# A nanobody against the strands and helix of a putative ferric-chelate reductase 1-like protein

This site on a putative ferric-chelate reductase 1-like protein from Prostigmata mixes strands, loops and a short helical stretch, with aromatic rings lying among polar and charged groups. A binder must cover the nonpolar surface without leaving those groups stripped of water and short of partners. All structures and binding effects here come from computation, not measurement.

Target sequence: MHFRFAIAAVLYYYLTSCYVRCFPSGAPHESCETLSPERGHKAPSQPVQYAPFSVVATARNFEPGERIGVEIFQRDSRENFKGFMVQALDAYLHQPIGQFVPTHGMKLLRECAAVSHSDSRPKKAVNLVWQAPPDHSGEVIFRATIVQSKELYYANILAHNAQEYYFST

Starting nanobody: QVKLQESGGGLVQPGESLTLSCAVSVRDIIPVIMGWYRQAPGKQREMVASILLRSFTTYLDSVKGRFTVSRDNTKNTVKLQMNSLKPEDTAIYYCNAVTLEGDKFYAYWGQGTQVTVSS

Predicted starting complex, target first:
């Protein structure tokens, strides 16, 4: 399904989807293109600098088949989240890369190199494991949409790379 | 502010075990990294073990299989179980916690606890 909308919608699609060619076949899921739970866009995303949540990945560089840990967590113990979607993108091509390791309570969106929640219970933290492609080295970035309620969510939160701490301290 | 208090150091014989514990006092923020460093006389401080996030551990090669790091996020404590201790493990052991505040990492250190393995 192709969505033609105002300039904001087109820009949002361009920044969040796996690439224009995902359109033609009625792509398996709209959420891949928007990084949002299916149909949740009754309000604009909140500014990410105000998100009471953070995303951290254990590394940015990967070797073939390497596993990288990704955690979403609350920064304010009073603020829980109910939903999430995390997508892995090649750091330079901005195309989906690798796959998340299956875990109970989560849904994989394999064509998008993404993973989402499968229940809406309040969460303080979520631990994810991503697995690199088996055939090359590279760099990966992770971006998340984190949902507190139908109308309160933060799209495009980028993961911090904890690997940098070890080298800078 | 984050404050760290180590305990559990002491004098032991080779082959014995110790458990180090560190209470991490946090007011607003859960540490992203917790772990242990050590410094022997005349040597540079080195990382011994860390837990990144809630479950990803890293160890100094010479302690792998002998030392185990764990954290209890409910109590904000980190522990180092040290088995099969050797004289070369003698050092001051420092607890470390790292927070993500805004978009910057901040490191906090304990005062250290002495571990001595007699030779």

Numbering runs sequentially along each chain, without an antibody scheme. Residues belong to the nanobody unless identified as the target's.

## CDR3 and the helical stretch

The first round puts glutamate in place of Asp28 in CDR1 and, in CDR3, phenylalanine in place of both Leu100 and Gly102 and leucine in place of Phe105. The result is a predicted loss. Leu100 originally rests on target His160, while Phe105 spreads across target His160, Asn161, Ala162 and Tyr165. The variant has no reliable placement; losing that broad ring is one possible cause among the four edits.

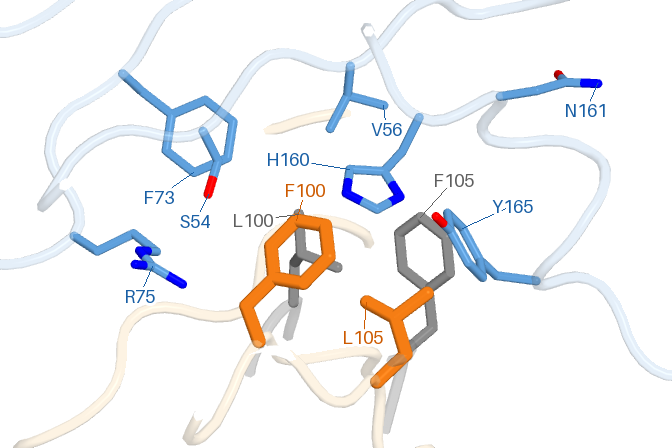
Phenylalanine in place of Leu100 and leucine in place of Phe105 near target His160, Asn161 and Tyr165, with old side chains gray, new ones orange and target residues blue. Each close-up shows one of several predicted models, with close polar atoms joined by dashes; the text goes by what most predictions agree on, which may be fewer bonds.

Isoleucine in place of Ala107, alone in CDR3, is predicted to weaken binding. Alanine's methyl group lies against target Tyr165, and with isoleucine the model finds no convincing arrangement. The branched side chain probably needs more room than is available.

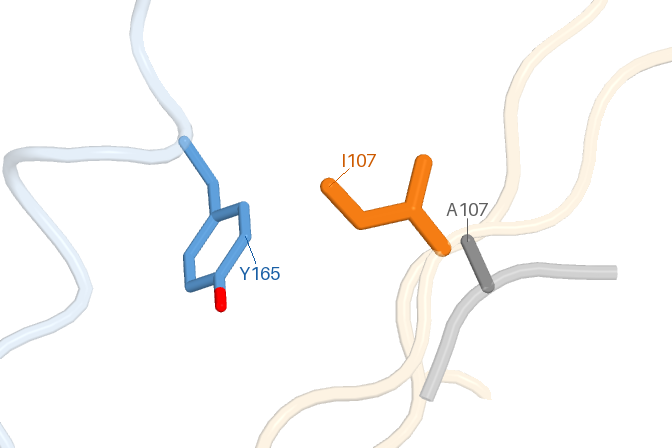
Isoleucine in place of Ala107, beside target Tyr165.

## CDR2 and the strands

The next round brings isoleucine in place of Val32 (CDR1), lysine in place of both Leu53 and Arg54 (CDR2), and serine in place of Gly102 (CDR3). It scores far below the starting design. In that design, Val32 meets target Phe73, Leu53 covers target Val56 and Glu71, and Arg54 forms a salt bridge with the same glutamate. The variant's position is unresolved. Lysine at 53 may bring charge onto a nonpolar patch, though no edit is isolated.

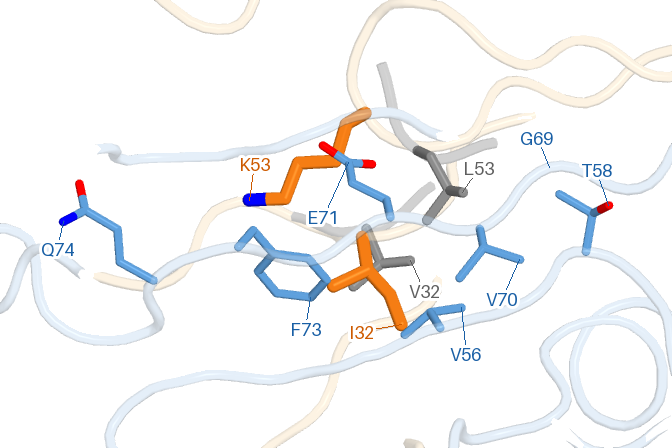
Lysine in place of Leu53 and isoleucine in place of Val32, near target Val56, Glu71 and Phe73.

Leucine in place of Ile29 (CDR1), isoleucine in place of Leu52 and asparagine in place of Thr58 (CDR2), and glycine in place of Ala107 (CDR3) together give a predicted gain. Positions 29 and 58 make no lasting contact before or after. Residue 52 keeps target Thr58 but leaves target Ala162, and Gly107 only grazes target Tyr165. Meanwhile Leu53, Arg54 and Phe56 pick up target Thr58, Asn127 and Ile68, respectively, suggesting that CDR2 settles better onto the strands. All four edits carry forward in the best design so far.

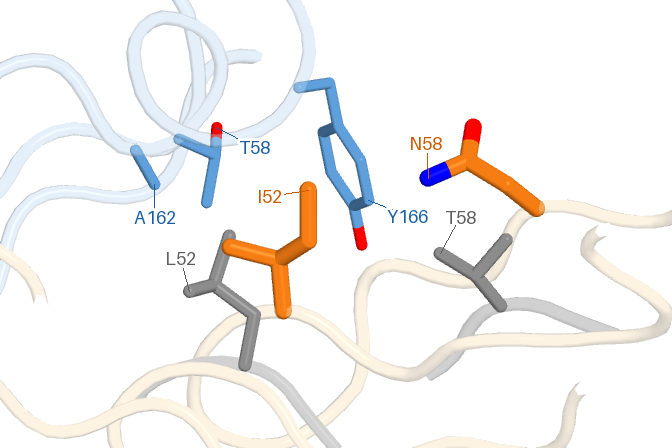
Isoleucine in place of Leu52 and asparagine in place of Thr58, with target Thr58, Ala162 and Tyr166.

## Around the target's tyrosines

Tryptophan in place of both Ile33 (CDR1) and Arg54 (CDR2), with valine in place of Asn96 and threonine in place of Phe105 (CDR3), is strongly disfavored by the calculation. Ile33 normally lies against target Tyr165 and Tyr166, and Arg54 pairs with target Glu71 and Asn127. No dependable complex emerges. Crowding at 33, lost charge at 54 and lost ring surface at 105 could each contribute.

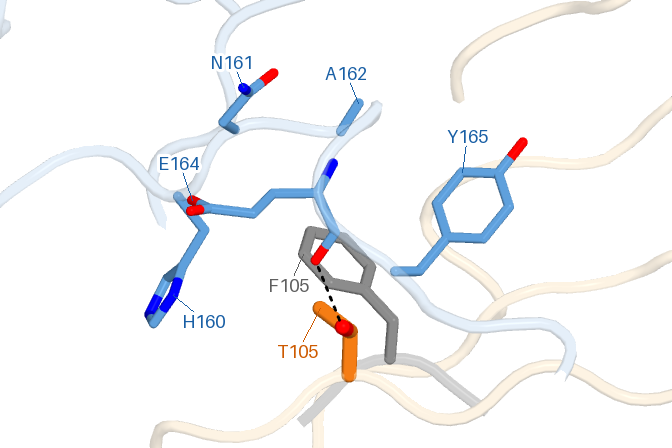
Threonine in place of Phe105, near target His160, Asn161, Ala162 and Tyr165.

Another round combines valine in place of Ile33 (CDR1), leucine in place of Ser50 (CDR2), and threonine in place of Val98 and valine in place of Gly102 (CDR3). These edits are predicted to destabilize the complex. Residues 33 and 98 both lose target Tyr165, while Val102 only brushes the target. Leu50 and Ile52 now touch target Tyr166, but serine's hydrogen bond to it is gone. The added nonpolar contact apparently fails to repay these losses.

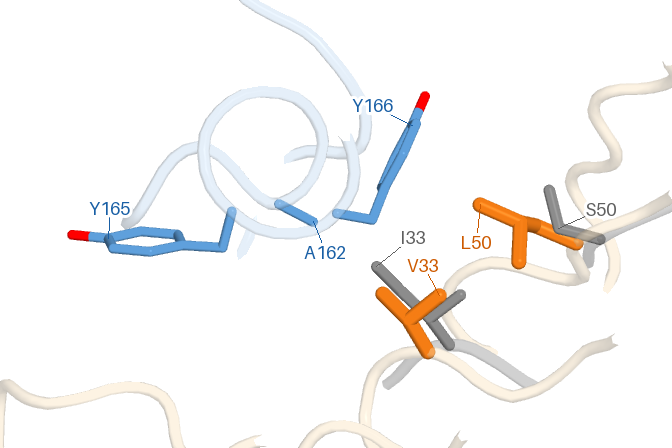
Valine in place of Ile33 and leucine in place of Ser50, beside target Ala162, Tyr165 and Tyr166.

## The patch around target Thr58

Arginine in place of Ile52 in CDR2 brings a large predicted loss. Isoleucine sits against target Thr58, whereas the arginine variant cannot be placed with confidence. A long, charged side chain probably suits this largely nonpolar spot poorly.

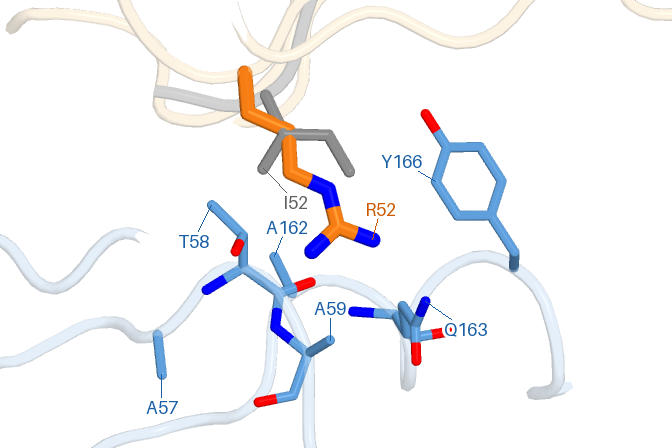
Arginine in place of Ile52, overlaid on the earlier design's pose near target Thr58, Ala162 and Tyr166.

Serine in place of both Leu53 and Phe56 (CDR2), with tyrosine in place of Asp103 and glutamine in place of Gly107 (CDR3), is predicted to weaken binding greatly. Leu53 and Phe56 together cover target Val56, Thr58, Ile68, Gly69 and Glu71, and Asp103 meets target His160. The variant's binding mode is uncertain. Two small hydroxyl-bearing residues would leave much of the strand surface bare, although the CDR3 edits may share responsibility.

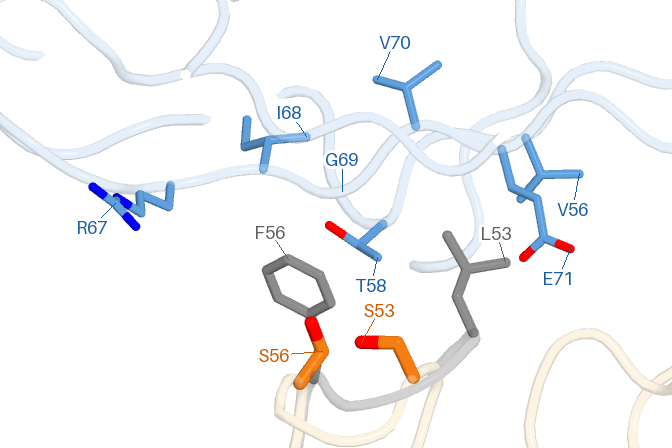
Serine in place of Leu53 and Phe56, overlaid on the earlier design's pose near target Val56, Thr58, Ile68 and Glu71.

## CDR1 and the edge of the site

In CDR1, glutamate in place of Asp28 and valine in place of Ile30 are predicted to stabilize the complex. Either acid hydrogen-bonds to target Ser77, and neither residue at 30 holds a steady contact. Farther away, Ile52 gains target Tyr166 and Phe56 gains target Arg67, so the benefit may be indirect. Both edits are kept.

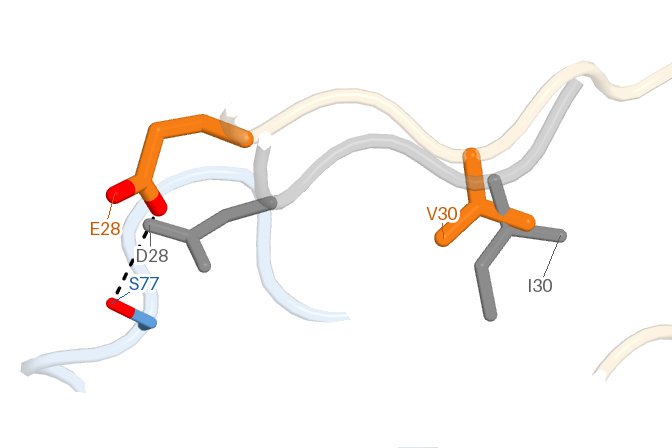
Glutamate in place of Asp28 and valine in place of Ile30, with target Ser77.

Isoleucine in place of Pro31, also in CDR1, scores above the best design so far and is retained. Neither residue engages the target persistently, but neighboring Val30 now reaches target Phe73. Removing proline's backbone constraint may let the loop approach that ring.

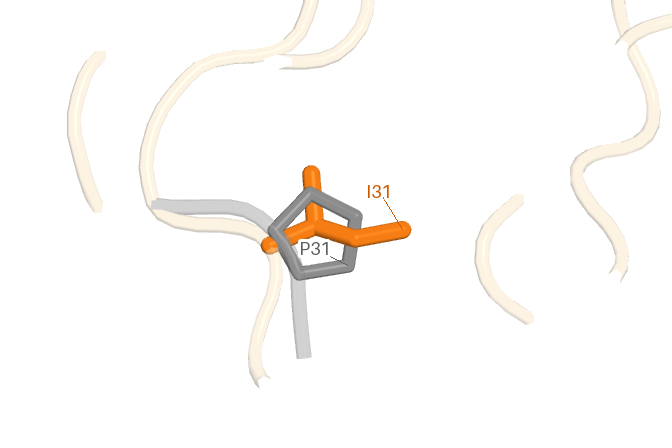
Isoleucine in place of Pro31, with no target residue close enough to be drawn.

## Contacts around target Ala162

Glutamine in place of Ile52 in CDR2 is heavily disfavored by the calculation. Isoleucine here touches target Thr58 and Ala162, and the glutamine variant has no trustworthy placement. Since arginine also scores poorly, the likely requirement is a compact nonpolar side chain, rather than merely an uncharged one.

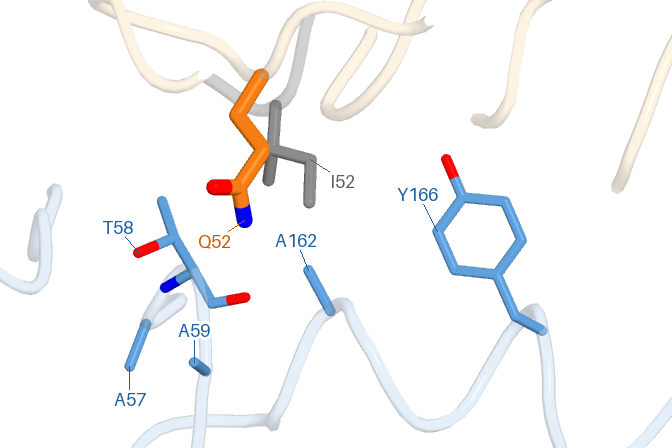
Glutamine in place of Ile52, overlaid on the earlier design's pose near target Thr58, Ala162 and Tyr166.

A round within CDR3 puts tyrosine in place of both Leu100 and Phe105, leucine in place of Gly102, and phenylalanine in place of Asp103. The predicted loss is large. Beforehand, Leu100, Asp103 and Phe105 gather around target His160, with aspartate supplying a hydrogen bond. The variant's contacts cannot be established, but all four edits add bulk and one removes that bonding group.

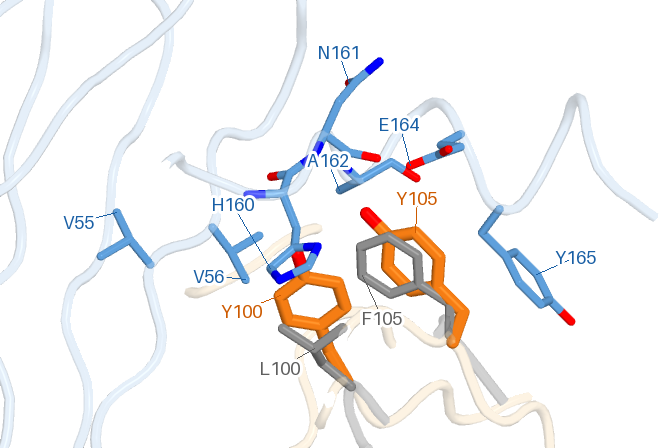
Tyrosine in place of Phe105 and Leu100, overlaid on the earlier design's pose near target His160, Asn161 and Tyr165.

Valine in place of Ile33 (CDR1) with tyrosine in place of Phe105 (CDR3) scores far below the best design so far. Both original residues touch target Ala162 and Tyr165, and the variant yields no clear arrangement. An earlier design with Val33 still docked, which casts suspicion on tyrosine's added hydroxyl without isolating its effect.

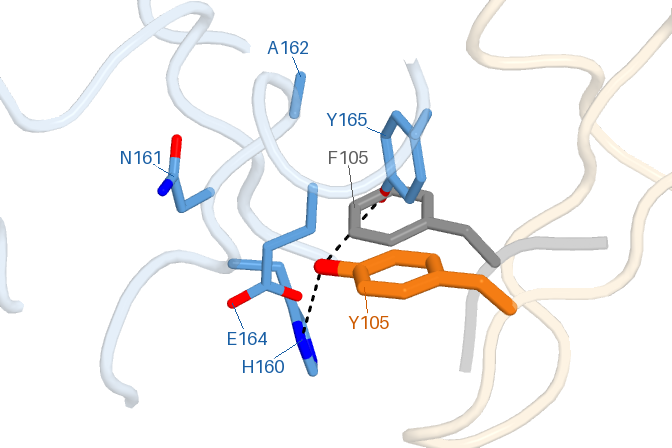
Tyrosine in place of Phe105, near target His160, Asn161, Ala162 and Tyr165.

## Beside target Tyr165 and Phe73

Valine in place of Tyr106 in CDR3 is predicted to strengthen binding, and it carries forward. The tyrosine only skims target Tyr165, and valine makes no regular contact, so the contacts do not explain the gain.

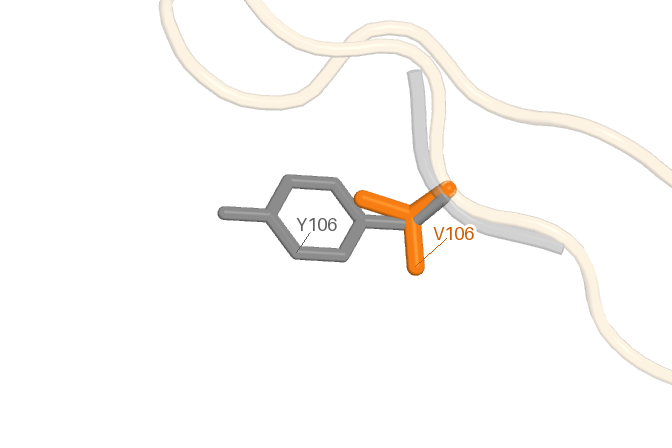
Valine in place of Tyr106, with no target residue near enough to be drawn.

Isoleucine in place of Gly107 in CDR3 is predicted to destabilize the complex severely. It presses against target Tyr165, and Ile52 and Asn58 gain target Tyr166. However, the hydrogen bonds from Ser50 to target Tyr166 and Asn96 to target Tyr165 disappear, and Val32 shifts from target Phe73 to target Val56. Bulk at 107 seems to push the interface out of alignment, consistent with the earlier isoleucine result.

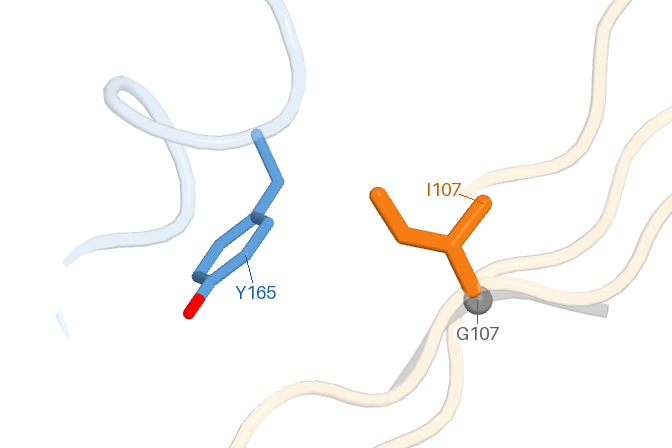
Isoleucine in place of Gly107, beside target Tyr165.

Methionine in place of Val30 in CDR1 leaves predicted binding essentially unchanged. Both side chains rest on target Phe73, while Val32 trades that ring for target Val56. This position appears to accept either nonpolar shape, and valine stays.

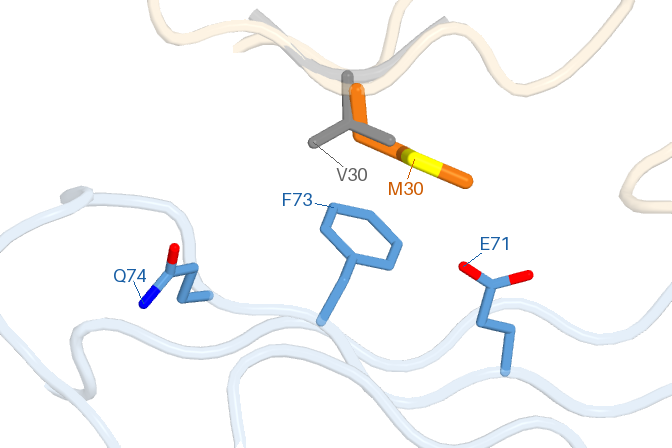
Methionine in place of Val30, near target Glu71, Phe73 and Gln74.

## What the site asks of a binder

The best design overall carries Glu28, Leu29, Val30, Ile31, Ile52, Asn58, Val106 and Gly107. It scores far above the start and has a confidently modelled interface.

Final nanobody: QVKLQESGGGLVQPGESLTLSCAVSVRELVIVIMGWYRQAPGKQREMVASIILRSFTNYLDSVKGRFTVSRDNTKNTVKLQMNSLKPEDTAIYYCNAVTLEGDKFVGYWGQGTQVTVSS

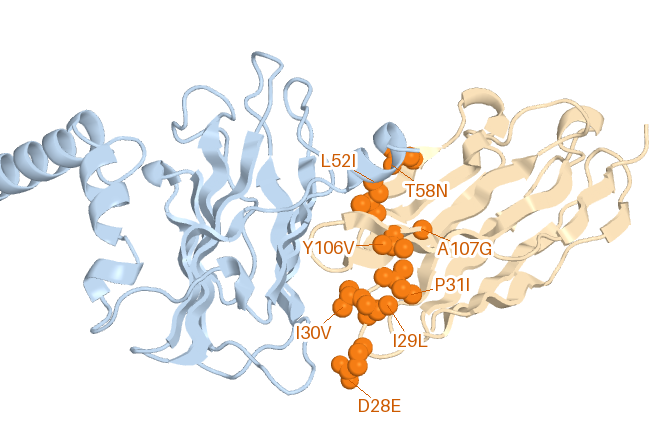
The final complex, with the target pale blue, the nanobody pale orange and side chains that differ from the start as orange spheres.

The predictions favor nonpolar coverage of the strands: Ile52, Leu53 and Phe56 around target Thr58, and Val30 and Val32 on target Phe73. Arg54 adds contact with target Asn127. On the helical side, they favor Ile33 and Val98 against target Tyr165, Leu100 on target His160, and Phe105 spanning both, although these positions were changed only in combinations. Small polar residues, Ser50 and Asn96, hydrogen-bond to the target's two tyrosines. Glu28 bonds to target Ser77, though it lies near the like charge of target Asp76.

Away from direct contact, the calculations prefer isoleucine to proline at 31 and valine to tyrosine at 106. They argue most clearly against long polar or charged side chains at 52, and against bulk at 107, where a closer contact with target Tyr165 comes at the expense of nearby hydrogen bonds.